Scientist: The only tryptophan of CyaY, an iron donor protein from Pseudomonadota, lies on the strands where this nanobody is modelled to bind.

The target sequence is: MIESDFLQLTEKTFEEAEAFADANYPNSDSYREGNVLTIELEDGPSVVINRQEAMQEMWLAAPSGGFHFKHDADGSLRCTRDGVLFETYLQRALEGR

The starting nanobody is: QVQLQESGGGLVQPGGSLRLSCTASESKVLILTEGWYRQISGKERELVARIRVPRGKIDYSDSVKGRFTITRDNTKNTVYLQMNSLKRGDTAVYYCNAKVVDDSQFRDIWGQGTQVTVSS

Predicted starting complex, target first:
């Protein structure tokens, strides 16, 4: 993938993650610094999204573990281990699963 | 890589005060929380106070709320625990803790512990 396309797609992924957290977890606190977005739930887990530019991956840290994501040929961001969408993993992490 | 150094423990009379400090070594890991746990003899380690670094939200255990204050000095990379109105039940080893993200996984980093003894 061209690096500029990766950066554009992942920037939108960050924006969508912030919007999802704001809409569904209004008491959460989201903080973005460079390649790192941290979402803290008021009485729940922290979730960290880390863009790994050199590997062209997005990484998700959740209490259940760490997960790595790459874009497929259609531009969908999928877990390198099981092919599940990033958005599904983000939702699970925020729900405590 | 990250190392935590506690100081400030000791012997104090009931009603007295102590200030603990915890300094983190320079590090490339992302720090999510910093705080203090304690282990009272014969019991499991328990949370005392914690700062959630991104926004600075503070959690206190009910047993210390109103008596202990946690603060952070960003210029010194140091977290402090001001312990006032100490009781015999506060006698414990106090451990500094940082929760970090390393290689997309959460890890807990612990200091060596400092003894606080409240006795007349």
């Amino acid at each position: 993938m061209i690096e500029s396309d990766f950066l554009q797609l992942t920037e939108k992924t960050f924006e969508e993650a912030e919007a999802f957290a704001d809409a569904n977890y209004p008491n959460s606190d989201s903080y973005r610094e460079g390649n790192v977005l941290t979402i803290e739930l008021e009485d729940g887990p922290s979730v960290v999204i880390n863009r790994q530019e050199a590997m062209q991956e997005m990484w998700l840290a959740a209490p259940s573990g760490g997960f790595h994501f790459k874009h497929d040929a259609d531009g969908s961001l999928r877990c390198t281990r099981d092919g599940v969408l990033f958005e599904t993993y983000l939702q699970r992490a925020l729900e405590g699963r | 890589q990250v190392q935590l150094q506690e100081s400030g423990g000791g012997l104090v009379q009931p009603g007295g005060s102590l200030r603990l400090s915890c300094t983190a070594s320079e590090s490339k890991v992302l720090i999510l929380t910093e705080g203090w746990y304690r282990q009272i003899s014969g019991k499991e380690r328990e949370l005392v106070a914690r700062i959630r670094v991104p926004r600075g939200k503070i959690d206190y255990s009910d047993s210390v709320k109103g008596r202990f204050t946690i603060t952070r000095d960003n210029t010194k990379n140091t977290v402090y625990l001001q312990m006032n109105s100490l009781k015999r039940g506060d006698t414990a080893v106090y451990y500094c803790n940082a929760k970090v993200v390393d290689d997309s996984q959460f890890r807990d980093i612990w200091g060596q512990g400092t003894q606080v003894t409240v006795s007349s």

Colleague: That is the target's W59, numbering sequentially along each chain, with no antibody scheme. The site also includes its hydrophobic V36, V48 and A61 and acidic D29 and E40. Nothing here is measured in a lab: structures and outcomes alike are computed. Each variant is compared with the parent sequence, meaning the best design so far.

Scientist: Is the binder's S104E swap, in CDR3, an upgrade or a downgrade for binding?

Colleague: A predicted downgrade. S104 rests against the target's W59 and hydrogen-bonds to its H68, whereas the variant has no reliable placement. Glutamate may be too long to preserve that arrangement.

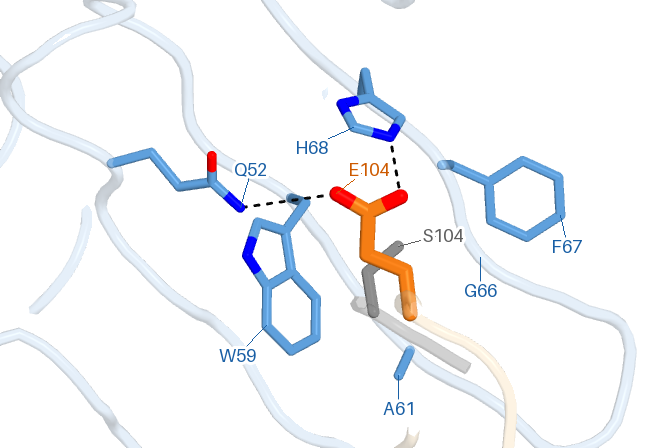
S104E near the target's W59 and H68, with the old side chain gray, the new one orange and target residues blue. Each close-up shows one of several predicted models, with close polar atoms joined by dashes; the text follows the consensus of the predictions, so the two can differ.

Scientist: What does E34M, in CDR1, do to affinity?

Colleague: It leaves predicted affinity about the same, so the parent sequence stays. E34 has no steady target contact to lose, although the variant's pose is uncertain.

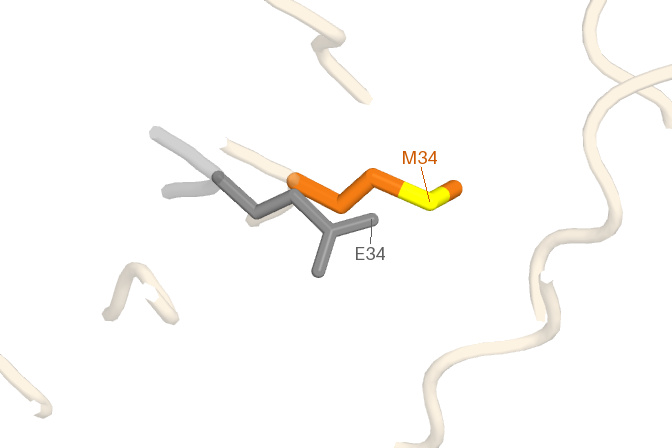
E34M, with no target residue close enough to draw.

Scientist: Can S104W be regarded as beneficial for engaging the target?

Colleague: No, it is predicted to be detrimental. No dependable pose replaces serine's contacts with the target's W59 and H68. With both an acid and an aromatic faring worse, limited room is a plausible explanation.

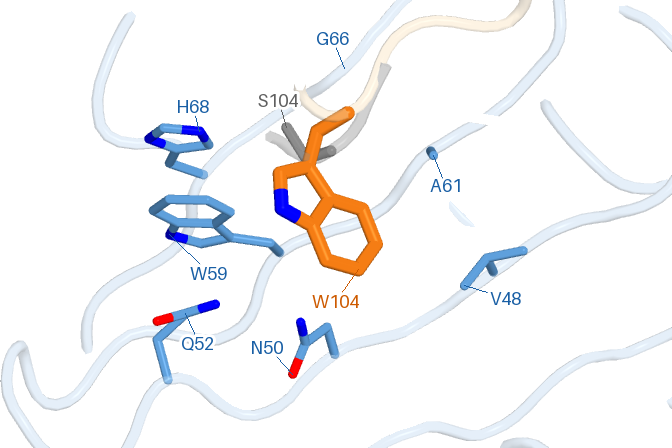
S104W near the target's W59, G66 and H68.

Scientist: Is L30E, in CDR1, worth synthesizing for tighter binding?

Colleague: No, it is expected to bind worse. L30 lies against the target's V36, and the variant cannot be placed confidently. A carboxylate probably gains little there in return for shedding water.

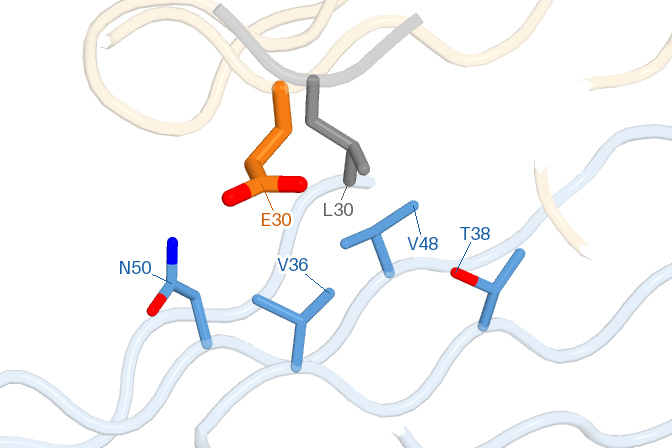
L30E near the target's V36, T38 and V48.

Scientist: Would V101K, in CDR3, count as affinity-maturing?

Colleague: No, it erodes predicted affinity. V101 makes a hydrophobic contact with the target's V48, while lysine leaves the pose unresolved. A long, charged side chain seems ill suited to that nonpolar spot.

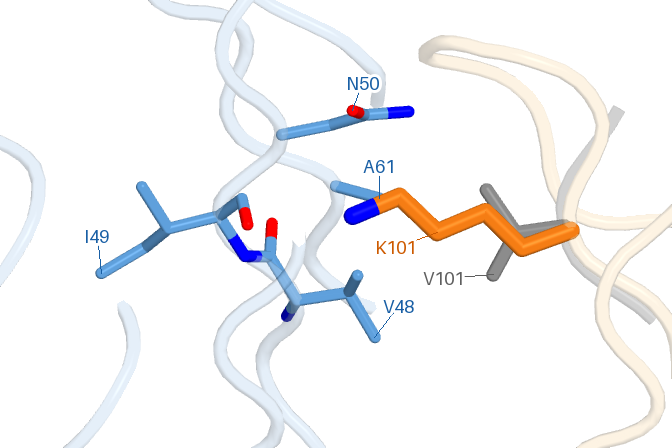
V101K laid onto the earlier design's pose, near the target's V48 and A61.

Scientist: Does R55N, in CDR2, outperform the parent sequence at binding?

Colleague: No, it underperforms in the prediction. R55 forms a salt bridge with the target's D29, and the variant has no trustworthy pose. Asparagine lacks arginine's charge and reach, which probably explains the loss.

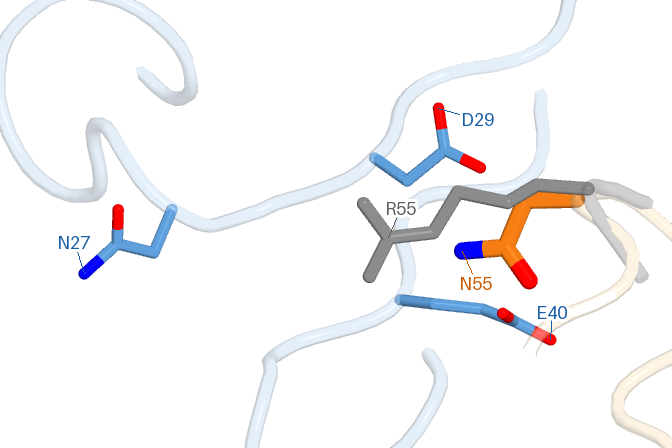
R55N laid onto the earlier design's pose, near the target's D29 and E40.

Scientist: Is L30Y an upgrade or a downgrade?

Colleague: A predicted upgrade, and it becomes the parent sequence. Tyrosine keeps leucine's contact with the target's V36 and adds a hydrogen bond to its T38. A nonpolar ring tipped with a hydroxyl appears to suit a surface where valine adjoins threonine.

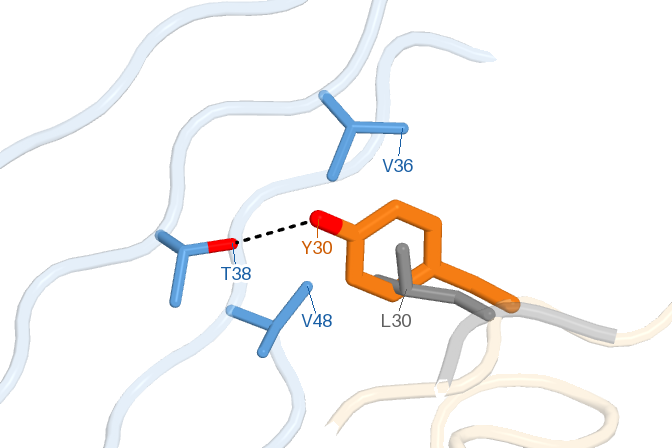
L30Y near the target's V36, T38 and V48.

Scientist: What does L32R/D103P, spanning CDR1 and CDR3, do to affinity?

Colleague: It sharply reduces predicted affinity. L32 sits against the target's V48, and D103 only grazes its W59 and H68; the variant has no reliable pose. Arginine may bring charge onto the hydrophobic patch, or proline may distort the loop, but their effects cannot be separated.

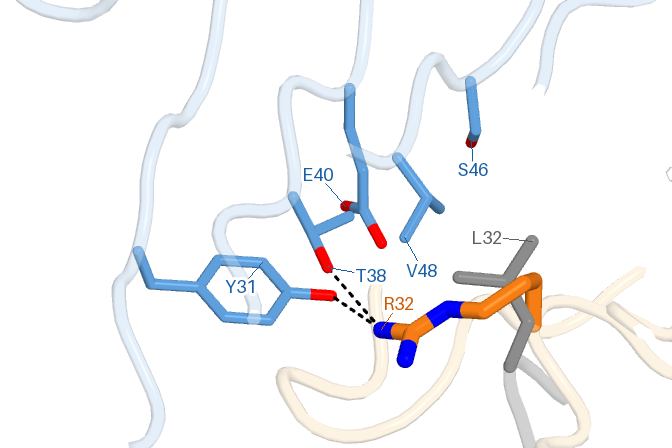
The L32R swap near the target's E40, S46 and V48.

Scientist: Can R55Y/D103I be regarded as beneficial?

Colleague: No, it is computed to be strongly detrimental. In this parent sequence, R55 pairs with the target's D29, leans on its Y31 and hydrogen-bonds to its S30 backbone, while the binder's D103 hardly makes contact. The variant's placement is uncertain. Losing the charge pair is a plausible cause, though isoleucine could contribute.

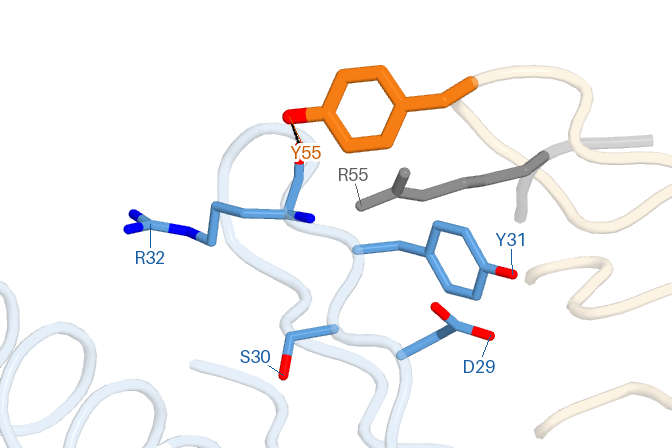
The R55Y swap near the target's D29, S30 and Y31.

Scientist: Is D103G/F106Y, both in CDR3, worth synthesizing?

Colleague: Likely so: predicted binding improves, and both swaps are carried forward. G103 still brushes the target's W59, but no longer its H68. F106 contacts the target's S46, V48, A61 and A62, whereas Y106 lies on its A62 and P63. Meanwhile, the binder's Y30 gains contact with the target's V48, and the binder's L32 with the target's S46. Glycine's flexibility or the added hydroxyl may let the loops settle differently, but neither can take the credit alone.

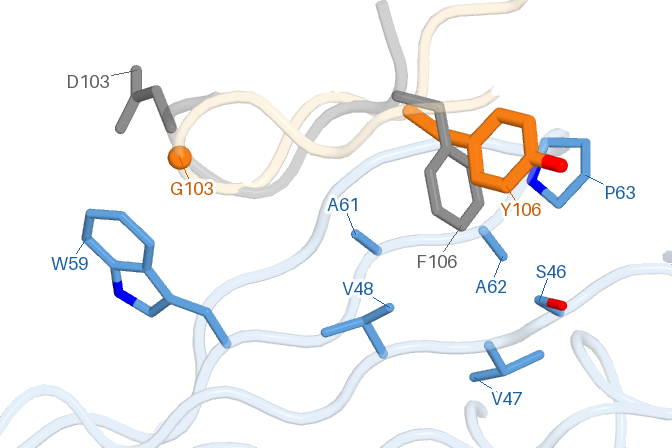
D103G/F106Y near the target's W59, A61, A62 and P63.

Scientist: Would L32F/R55Y count as affinity-maturing?

Colleague: No, it erodes predicted affinity severely. F32 keeps leucine's contacts with the target's S46 and V48 and adds its T38. Y55 still touches the target's Y31 but loses the salt bridge to its D29. The binder's R52 picks up both of those partners, and its T33 hydrogen-bonds to the target's E40. However, the binder's Y30 loses its hydrogen bond to the target's T38 and its contact with V48, perhaps through crowding by F32. The new contacts apparently do not repay the losses.

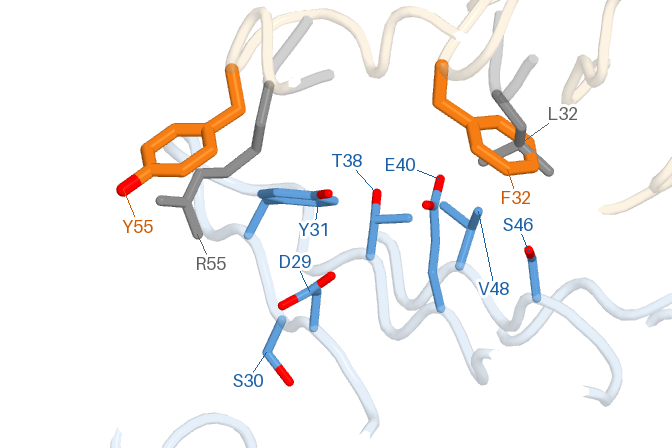
L32F/R55Y near the target's D29, Y31, T38 and V48.

Scientist: Does Y30R/I31Y, in CDR1, outperform the parent sequence?

Colleague: No, they are predicted to perform alike, so neither swap is kept. R30 retains contact with the target's V36, but trades the V48 contact and T38 hydrogen bond for a salt bridge to the target's E33, possibly an even exchange. Binder position 31 has no steady contact either way.

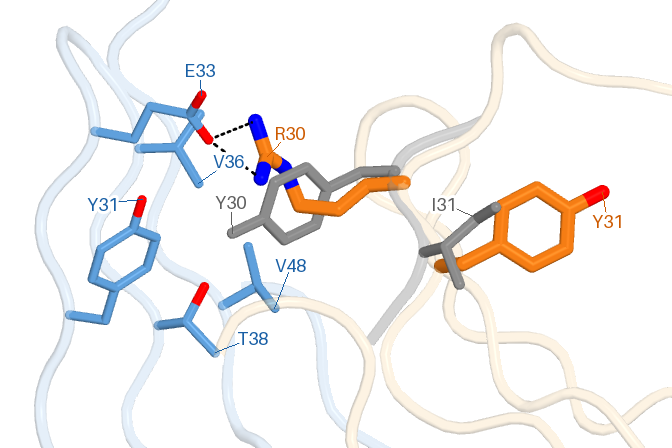
Y30R/I31Y near the target's E33, V36 and T38.

Scientist: Is V101D an upgrade or a downgrade?

Colleague: A large predicted downgrade. V101 now nestles against the target's V48 and A61, and the aspartate variant finds no convincing pose. Charges of both signs fare worse here, suggesting that the position needs to be nonpolar.

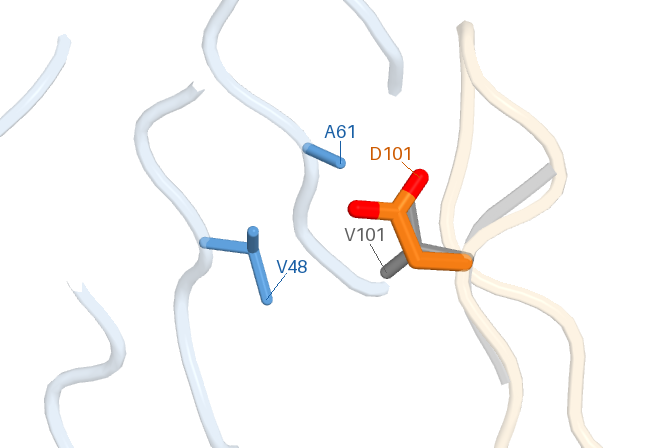
V101D laid onto the earlier design's pose, near the target's V48 and A61.

Scientist: What does V53I/K99V, in CDR2 and CDR3, do to affinity?

Colleague: It leaves predicted affinity essentially alone, and the parent sequence stays. Neither position touches the target consistently, before or after.

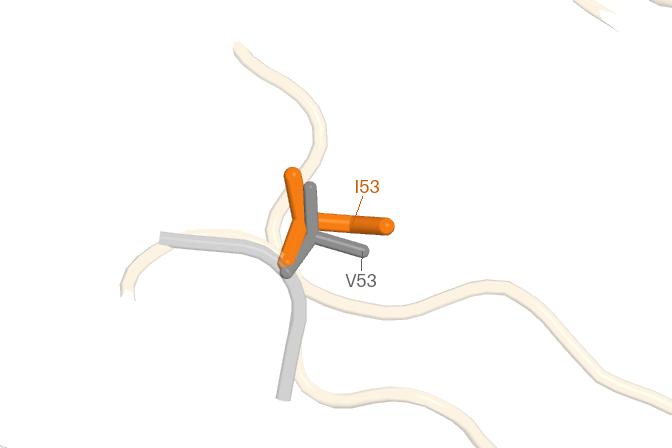
The V53I swap, with no target residue close enough to draw.

Scientist: Can R55Y by itself be regarded as beneficial?

Colleague: No, it is predicted to be highly detrimental. Arginine's salt bridge to the target's D29 and contact with its Y31 give way to an uncertain pose. This swap alone could therefore account for the losses in both pairs containing it. Together with R55N, it points to a need for positive charge with reach.

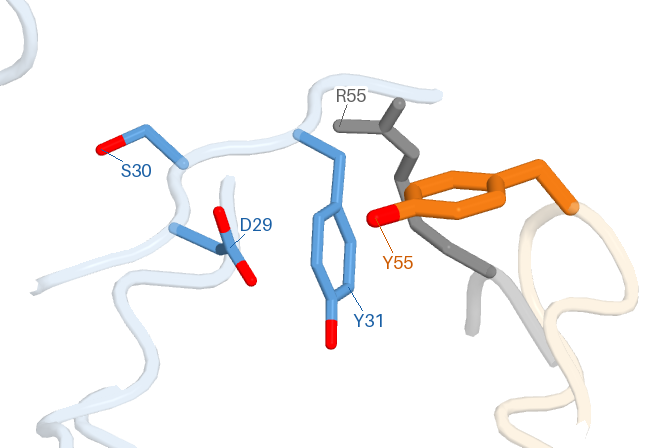
R55Y near the target's D29, S30 and Y31.

Scientist: Is G103V/S104Y worth synthesizing?

Colleague: No, it is expected to bind far worse. G103 skims the target's W59, while S104 contacts its W59 and G66 and hydrogen-bonds to its H68. The variant cannot be placed reliably. That fits the other enlargements of S104, though valine could also restrict the loop.

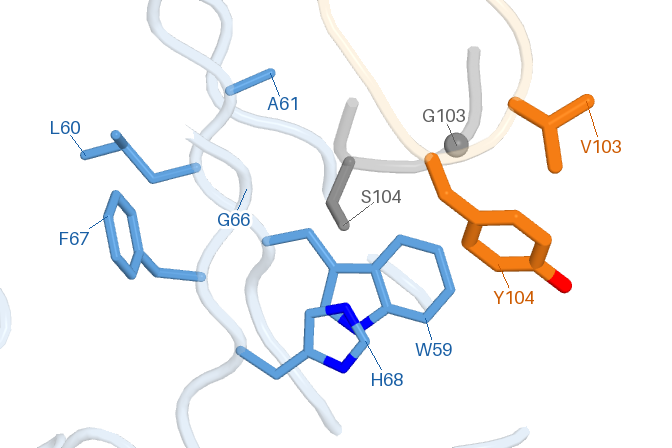
G103V/S104Y near the target's W59, G66 and H68.

Scientist: Would Q105I, in CDR3, count as affinity-maturing?

Colleague: Yes, predicted affinity rises, and the swap joins the parent sequence. Q105 only grazes the target's A61 and G66, and I105 just its A61. Elsewhere, the binder's Y30 gains packing against the target's T38. The effect may be indirect, since the local contacts do not explain it.

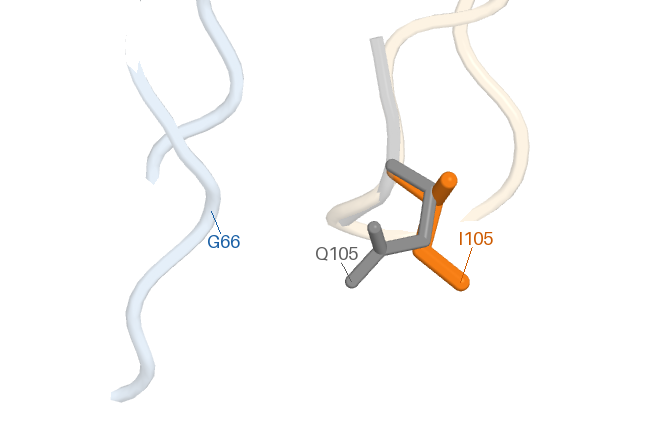
Q105I near the target's G66.

Scientist: Does Y30S outperform the parent sequence?

Colleague: No, it is predicted to underperform by a wide margin. Y30 covers the target's V36, T38 and V48 and hydrogen-bonds to that threonine, while serine makes no steady contact. A hydroxyl seems of little use without the ring's reach and surface.

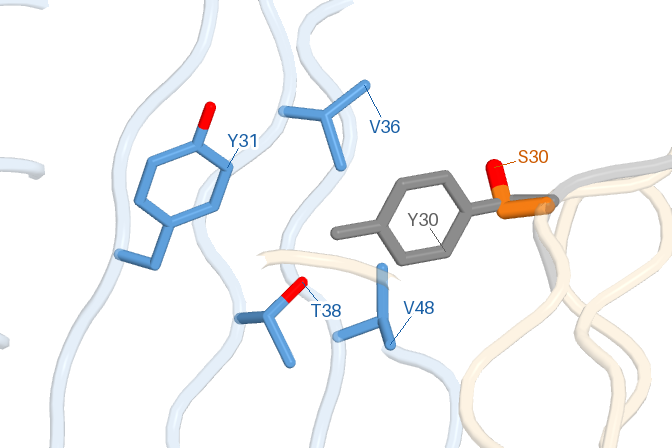
Y30S near the target's V36, T38 and V48.

Scientist: Which design is best overall?

Colleague: The one carrying L30Y/D103G/Q105I/F106Y: QVQLQESGGGLVQPGGSLRLSCTASESKVYILTEGWYRQISGKERELVARIRVPRGKIDYSDSVKGRFTITRDNTKNTVYLQMNSLKRGDTAVYYCNAKVVDGSIYRDIWGQGTQVTVSS

It is predicted to bind far better than the starting nanobody, with moderate confidence in the modelled interface.

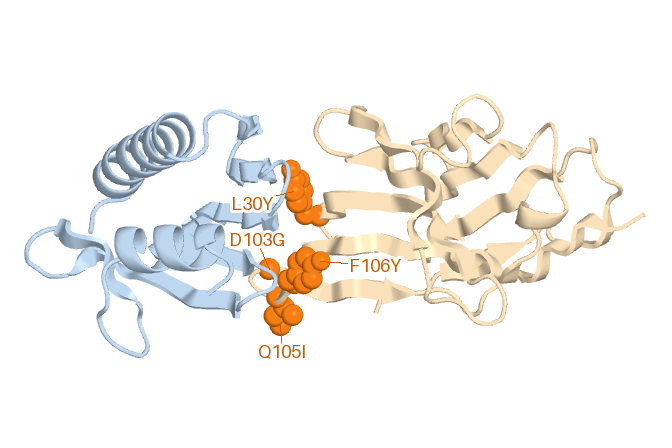
The whole final complex, with the target pale blue, the binder pale orange and side chains that differ from the start as orange spheres.

Scientist: So what does this target want from a binder?

Colleague: The predictions favor nonpolar cover over the target's V48, supplied by the binder's L32 and V101. At binder position 30, they favor a long side chain that lies on the target's V36 and reaches a polar partner, as tyrosine does with the target's T38. They also favor arginine at binder position 55, facing the target's D29, and a small hydrogen-bonding residue at 104, beside the target's W59 and H68.

The binder's Y106 covers the target's A62 and P63, with its benefit seen only alongside G103, and isoleucine is preferred to glutamine at binder position 105. The binder's R52 and P54 touch the target's E40 and Y31, respectively, though no variant tests them. The predictions argue against charge at binder position 101, glutamate or serine at 30, bulk at 104, and giving up the positive charge at 55.